Biochemist: The target is an antibiotic biosynthesis monooxygenase from Erythrobacteraceae, possibly just one domain of it: MSEAPGFVAIYRWRIEPKNVAAFRDRWLRETERLKAKGGMGSLLAVADDGTYHAIALWPDRETRRQAFDQSESAEPWPPAERLETTMLTPLDNLWGG

The starting design is a 94-residue minibinder: HLMIRIYKAQLRILRVILRILRKLRKMVRALQRAAKNGSKAVKKTLDDMWDFVQDQIMNTKFAKTNVREALEAVAAATGLEEEVPDDDDDDDDN

The predicted pose of the binder on its target:
Amino acid sequence: MSEAPGFVAIYRWRIEPKNVAAFRDRWLRETERLKAKGGMGSLLAVADDGTYHAIALWPDRETRRQAFDQSESAEPWPPAERLETTMLTPLDNLWGG
Amino acid sequence: HLMIRIYKAQLRILRVILRILRKLRKMVRALQRAAKNGSKAVKKTLDDMWDFVQDQIMNTKFAKTNVREALEAVAAATGLEEEVPDDDDDDDDN
């Protein structure tokens, strides 16, 4: 797929090891739910300092807003400490090439 | 039992906060629709407000989960599992 994202959200958490498996499963389901509403998917990764980072891709800010406006999952999240969230507007997409 | 009462009060407060934030999100969206032909500065401000409110909703949801886990642990350790309220009825008024 060559479609470039126009808006990126980066989420960060600290997650106790006992909760990581459940968190990964819940994040998968959230990504699937959001892809059905126009999301472009996500990457969930762990940093060297042990924090978890999710990078969610969207066509634009409005599509993300509409996805959250149209639906909210009632499924609880596993315990985790949310860290700073970052919103990005891509300037150049240099993947793929 | 005091910790159980404290955690239950915290869950009540967080639930109220979540309901308020959801109403605020709806209000910001209505402002965005009303300002669709407005200046770029107004649109940016409203977009930032929406993003902030959405982020606070997620922060509140995780806070609820963390407090609920603490309550469940104390209740289990003290044999008071019946004191844990049912909490999956998020009654947001979308």
């Amino acid at each position: 797929m060559s479609e470039a994202p126009g808006f990126v959200a980066i989420y960060r958490w600290r997650i106790e090891p006992k909760n990581v498996a459940a968190f990964r499963d819940r994040w998968l389901r959230e990504t699937e739910r959001l892809k059905a509403k126009g999301g472009m998917g996500s990457l969930l990764a762990v940093a060297d300092d042990g924090t978890y980072h999710a990078i969610a891709l969207w066509p634009d800010r409005e599509t993300r807003r509409q996805a959250f406006d149209q639906s909210e999952s009632a499924e609880p999240w596993p315990p985790a400490e949310r860290l700073e969230t970052t919103m990005l507007t891509p300037l150049d997409n240099l993947w793929g090439g | 039992h005091l910790m159980i009462r404290i955690y239950k009060a915290q869950l009540r407060i967080l639930r109220v906060i979540l309901r308020i934030l959801r109403k605020l999100r709806k209000m910001v969206r209505a402002l965005q629709r009303a300002a669709k032909n407005g200046s770029k500065a107004v649109k940016k401000t409203l977009d930032d407000m929406w993003d902030f409110v959405q982020d606070q909703i997620m922060n509140t949801k995780f806070a609820k989960t963390n407090v609920r886990e603490a309550l469940e642990a104390v209740a289990a350790a003290t044999g008071l599992e019946e004191e844990v309220p049912d909490d999956d009825d998020d009654d947001d008024d979308n």

Where do they meet?

Structural biologist: The binder's second helix runs from a target helix bearing Arg61, Arg64, Arg65 and Phe68 to a target loop spanning Trp77 to Arg82. Its first helix offers arginines to the target's Glu62, Asp69 and Glu72. All structures and binding effects here are computed, with no experimental test behind them.

Biochemist: What does the first step, p.Phe62Ile, do to the binder's affinity?

Structural biologist: Lowers it sharply, by prediction. Phe62, on the binder's second helix, nestles among the target's Trp13, Phe23, Trp77, Ala80 and Arg82. With isoleucine, no reliable bound arrangement emerges. The smaller, branched side chain probably cannot fill this largely hydrophobic pocket as the ring does.

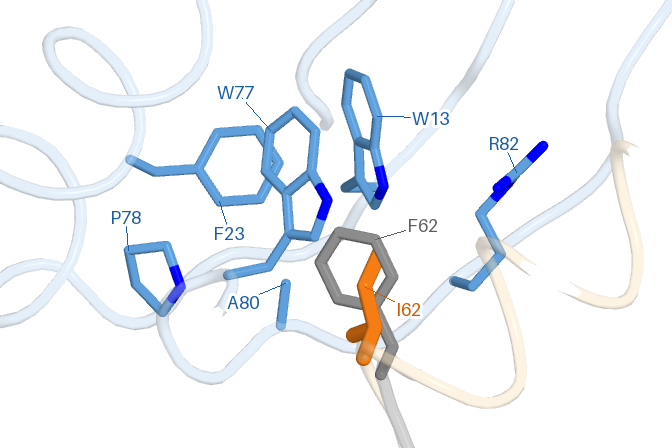
The p.Phe62Ile site, with the old side chain gray, the new one orange, and target residues including Trp13, Phe23 and Trp77 blue. Throughout, dashed lines are the polar contacts of just the one model drawn; some don't hold up in repeat predictions, and the text doesn't count them.

Biochemist: Tell me if p.Trp50Phe compromises binding.

Structural biologist: No, predicted binding is intact. Either ring at this second-helix position rests against the target's Arg65 and Phe68, so a smaller aromatic seems sufficient. Only improvements are carried forward, so the starting design remains the current lead.

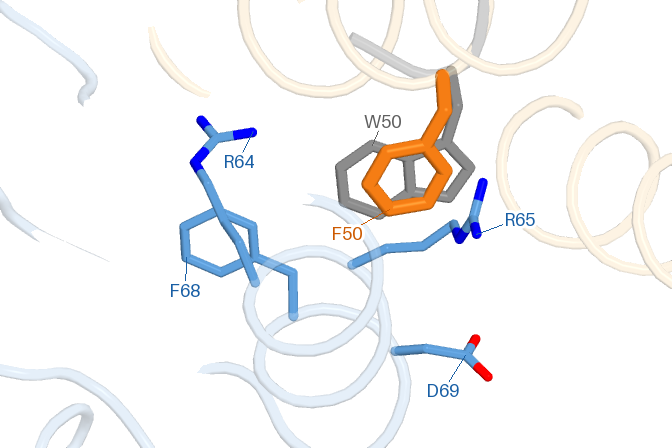
The p.Trp50Phe mutation beside target Arg64, Arg65, Phe68 and Asp69.

Biochemist: Does p.Asn66Met favor binding or disfavor it?

Structural biologist: Neither, the models suggest. The binder's Asn66 hydrogen-bonds to the backbone of target Ala80, whereas methionine lies against target Pro79 and Ala80. That nonpolar contact may offset the lost bond and the contacts that binder Asn59 and Lys61 give up nearby.

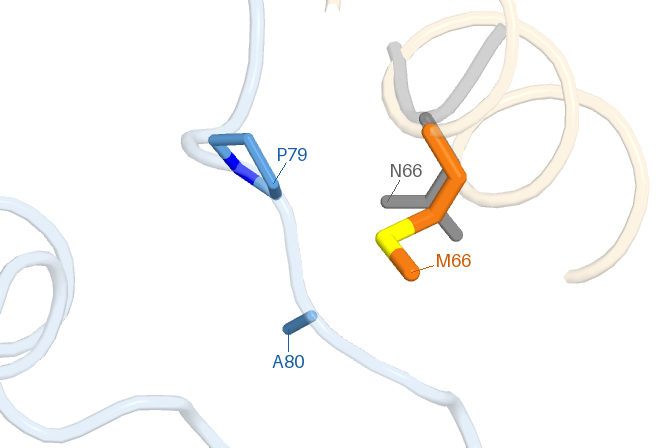
The p.Asn66Met mutation with target Pro79 and Ala80.

Biochemist: Is the version with p.Arg29Glu and p.Met58Lys a better binder than the current lead?

Structural biologist: No, it is predicted to be far poorer, and it cannot be placed on the target with confidence. In the lead, first-helix Arg29 forms salt bridges with target Glu62 and Asp69, while second-helix Met58 leans on target Trp77 and Arg82. Glutamate could repel those acids, and lysine would put a positive charge beside an arginine. Either or both could be responsible.

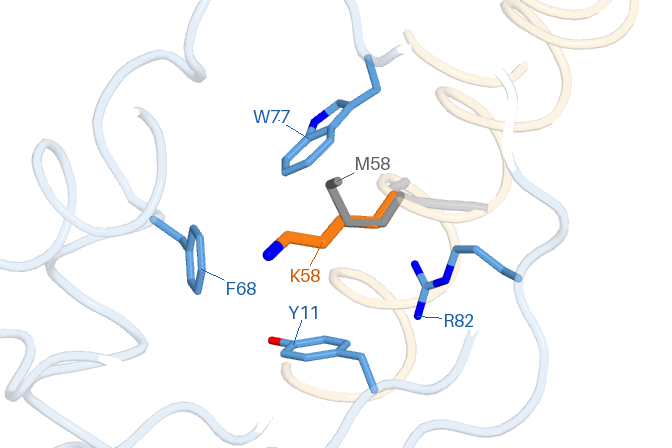
The p.Met58Lys mutation among target Tyr11, Phe68, Trp77 and Arg82.

Biochemist: Explain whether p.Arg29Met with p.Asp47Asn gains or loses affinity.

Structural biologist: Neither; modeled affinity is conserved. The binder's Met29 loses the arginine's salt bridges but still touches target Arg65 and Asp69, without bringing like charges together. Binder Asn47 adds a hydrogen bond to target Arg65, while its neighbor Asp48 loses a salt bridge to target Arg61. Gains and losses may cancel.

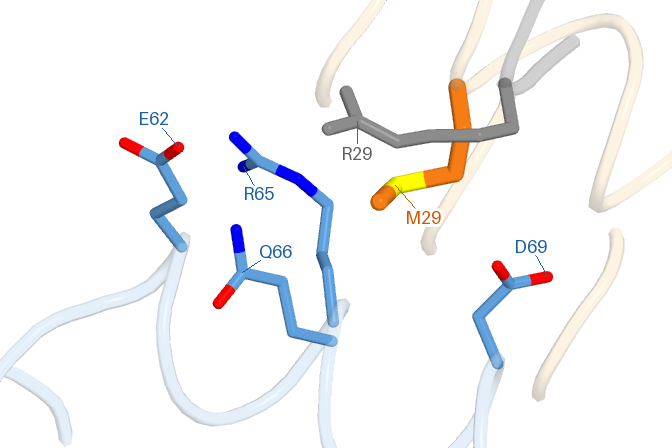
The p.Arg29Met mutation near target Glu62, Arg65 and Asp69.

Biochemist: What's the binding verdict on p.Asp47Leu?

Structural biologist: Favorable: stronger predicted binding. The binder's Asp47, on the second helix, touches target Arg61 without forming a salt bridge. Leucine reaches both Arg61 and Arg65 of the target, and plausibly suits the hydrocarbon stems of those arginines. Elsewhere, binder Asp55 gains a backbone hydrogen bond to target Arg82, while binder Asn59 and Lys61 lose some packing. This variant becomes the current lead.

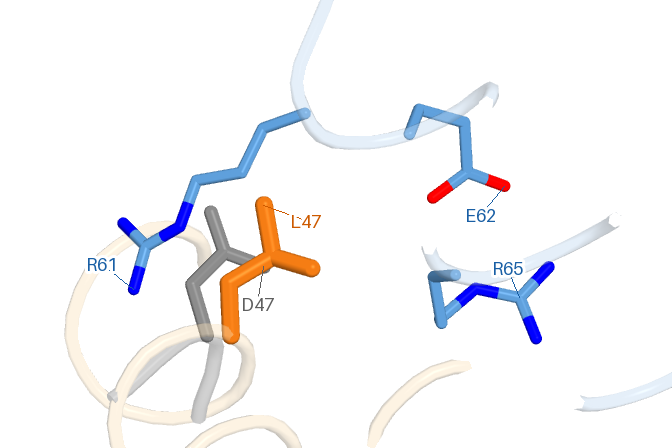
The p.Asp47Leu mutation with target Arg61, Glu62 and Arg65.

Biochemist: What does p.Glu69Gln do to affinity?

Structural biologist: Nothing meaningful; computed affinity holds steady. Glutamine at this second-helix position forfeits the salt bridge to target Lys18 but stays against target Pro79. The charge pair apparently adds little, as is common where water competes for the charges.

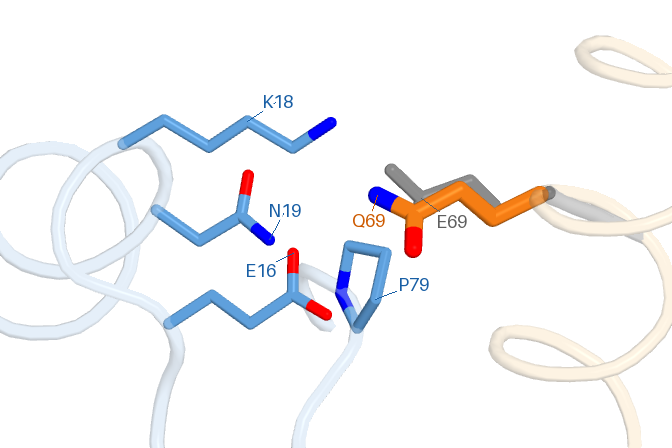
The p.Glu69Gln mutation near target Lys18, Asn19 and Pro79.

Biochemist: Tell me if p.Gln54Val compromises binding.

Structural biologist: Yes, severely, according to the prediction. Gln54, in the binder's second helix, lies against target Phe68, and the valine variant finds no convincing way to sit on the target. Valine is shorter, branches near the backbone and is less comfortable in helices. Any of that might matter, but the contact alone doesn't explain so large a loss.

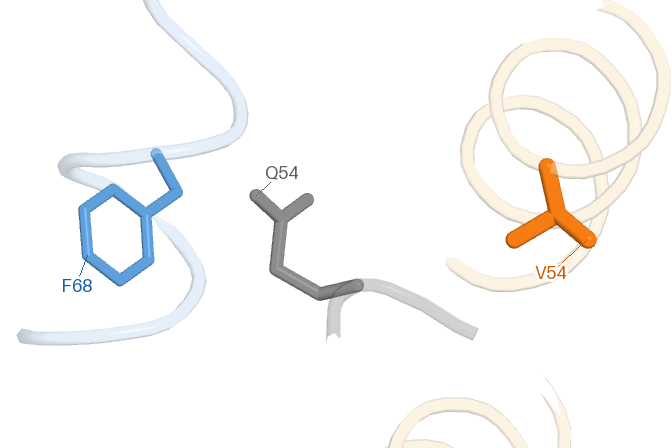
The p.Gln54Val variant laid onto the earlier design's pose, beside target Phe68.

Biochemist: Does p.Asp48Arg favor binding or disfavor it?

Structural biologist: Neither, going by the models. The binder's second-helix Asp48 pairs with target Arg61, and arginine replaces that attraction with neighboring positive charges. The contacts don't explain this tolerance, though a flexible side chain may keep its charge well hydrated.

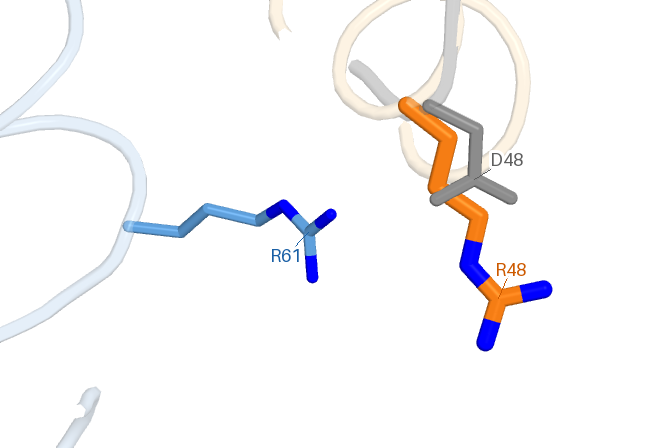
The p.Asp48Arg mutation beside target Arg61.

Biochemist: Is the p.Asp55Glu version a better binder than the current lead?

Structural biologist: No, they're predicted to be on par. Both acids link the binder's second helix to target Arg82 and Thr85. The longer glutamate adds a salt bridge to target Arg64 and touches target Met87, but loses the backbone hydrogen bond to Arg82. Extra contacts need not bring a net benefit.

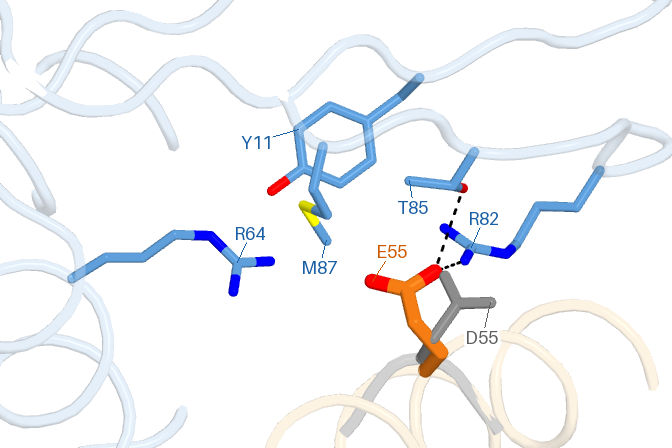
The p.Asp55Glu mutation among target Arg64, Arg82, Thr85 and Met87.

Biochemist: Does the step combining p.Asn59Asp and p.Glu69Trp gain or lose affinity?

Structural biologist: Neither; affinity is expected to be conserved. At binder position 59, a hydrogen bond to target Arg82 becomes a salt bridge with added packing. The binder's Trp69 keeps contact with target Pro79 but cannot pair with target Lys18. The effects may balance, or both may be small.

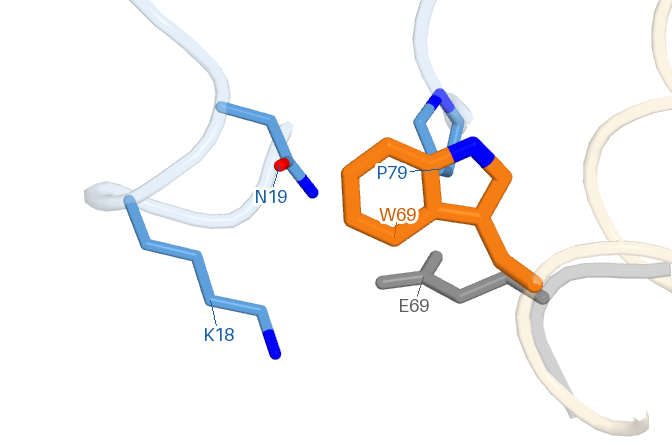
The p.Glu69Trp mutation with target Lys18, Asn19 and Pro79.

Biochemist: What's the verdict on p.Arg29Ser together with p.Thr65Ser?

Structural biologist: Favorable: modeled binding is stronger. The binder's Ser29 hydrogen-bonds to target Asp69 in place of a salt bridge, and no longer holds a positive charge near target Arg65. On the binder's second helix, Ser65 exchanges threonine's contact with target Pro78 and Pro79 for a hydrogen bond to the backbone of target Trp77.

New hydrogen bonds also join binder Gln32, Trp50 and Glu69 to target Arg65, Asp69 and Asn19, respectively. Smaller side chains may let the helices settle better; charge relief alone seems less likely, since the Met29 variant shows no gain. Neither mutation can be credited separately, and both join Leu47 in the current lead.

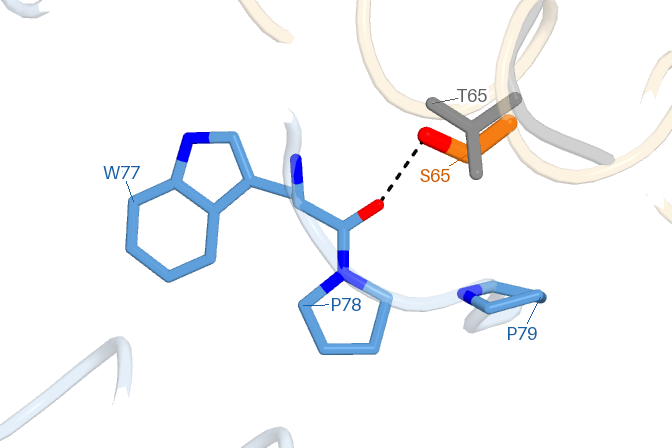
The p.Thr65Ser mutation beside target Trp77, Pro78 and Pro79.

Biochemist: What does p.Lys64Ile do to affinity?

Structural biologist: Nothing meaningful in the predictions. Neither side chain at this second-helix position touches the target consistently. Binder Gln32 and Trp50 lose their new hydrogen bonds, and binder Glu69 comes near target Glu16, apparently at little cost.

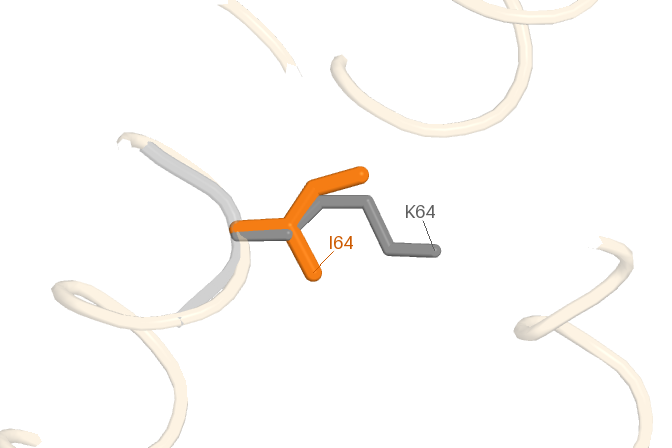
The p.Lys64Ile mutation, with no target residue near enough to draw.

Biochemist: Tell me if p.Leu24Met compromises binding.

Structural biologist: No, computed binding is intact. One hydrophobic residue replaces another on the first helix, and neither makes lasting contact with the target. The hydrogen bond from binder Gln32 to target Arg65 again disappears, suggesting it is dispensable.

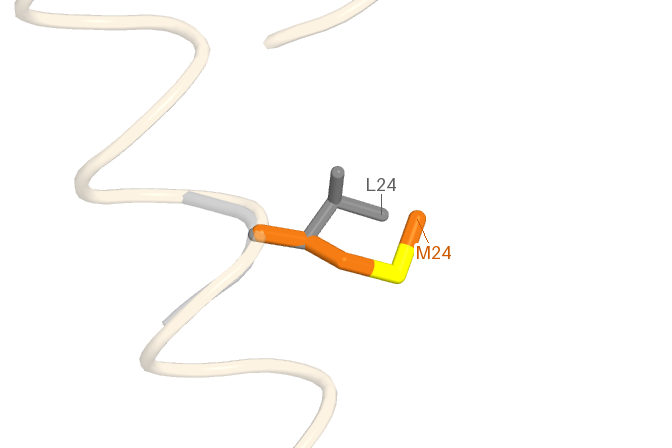
The p.Leu24Met mutation, with no target residue close enough to show.

Biochemist: Do p.Ser65Asp and p.Asp92Tyr together favor binding or disfavor it?

Structural biologist: They are predicted to disfavor it. The binder's Asp65 keeps the bond to target Trp77's backbone and adds contact with target Pro76. In the binder's tail, Tyr92 touches target Ala74 and removes a negative charge near target Glu72. However, binder Glu69 loses its links to target Lys18 and Asn19, and binder Asp87 leaves Pro76. A carboxylate may sit poorly against this proline-rich loop, but the two mutations' effects cannot be separated.

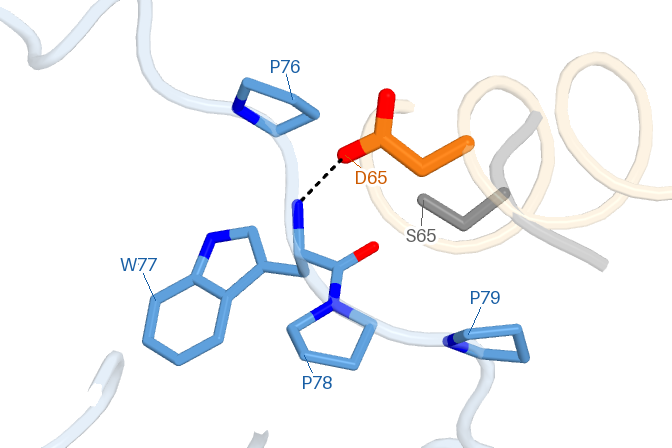
The p.Ser65Asp mutation along target Pro76, Trp77, Pro78 and Pro79.

Biochemist: Is the version with p.Arg22Lys and p.Asp87Leu a better binder than the current lead?

Structural biologist: No, the models put them level. First-helix Arg22 forms a salt bridge with target Glu72, which lysine only grazes. In the tail, leucine meets target Pro76 as aspartate does. Binder Arg25 and Lys61 also pair with Glu72, perhaps cushioning the change.

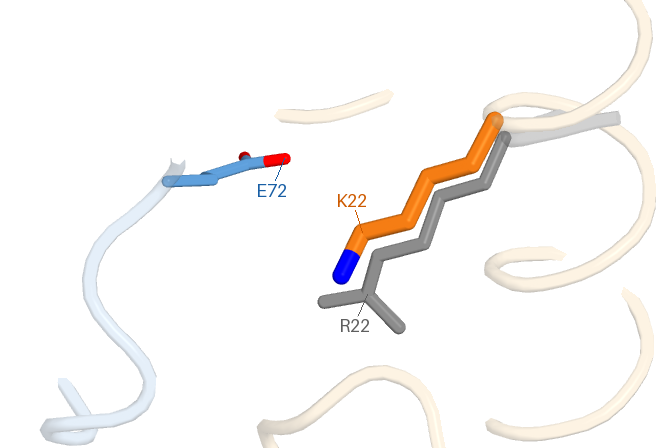
The p.Arg22Lys mutation near target Glu72.

Biochemist: Which design comes out best overall?

Structural biologist: The one carrying p.Arg29Ser, p.Asp47Leu and p.Thr65Ser, which has a confidently modeled interface and is predicted to bind far better than the start: HLMIRIYKAQLRILRVILRILRKLRKMVSALQRAAKNGSKAVKKTLLDMWDFVQDQIMNTKFAKSNVREALEAVAAATGLEEEVPDDDDDDDDN

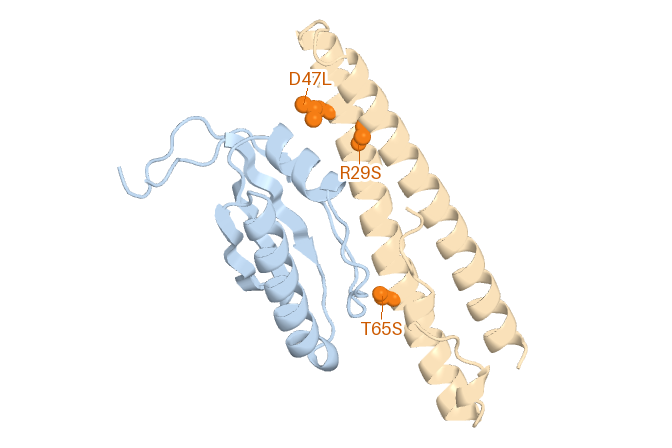
The whole final complex, with the target pale blue, the binder pale orange, and side chains that differ from the start as orange spheres.

Biochemist: So what does this target want from a binder?

Structural biologist: The predictions favor an interface carried by the binder's second helix, with Phe62 in the pocket lined by target Trp13, Phe23 and Trp77. Binder Met58 sits against target Trp77 and Arg82, while binder Gln54 and an aromatic at 50 cover target Phe68. Leucine is favored at binder position 47, against target Arg61 and Arg65, as are serines at binder positions 29 and 65, taken together.

Around that core, the best design keeps acids at 51 and 55 facing target arginines, and basic residues facing target Glu72. Its salt bridges from positions 22, 48 and 69 each look negotiable.

The predictions argue against isoleucine at binder position 62 and valine at 54. They also disfavor two binder combinations whose members are never tested alone: Glu29 with Lys58 and, less severely, Asp65 with Tyr92.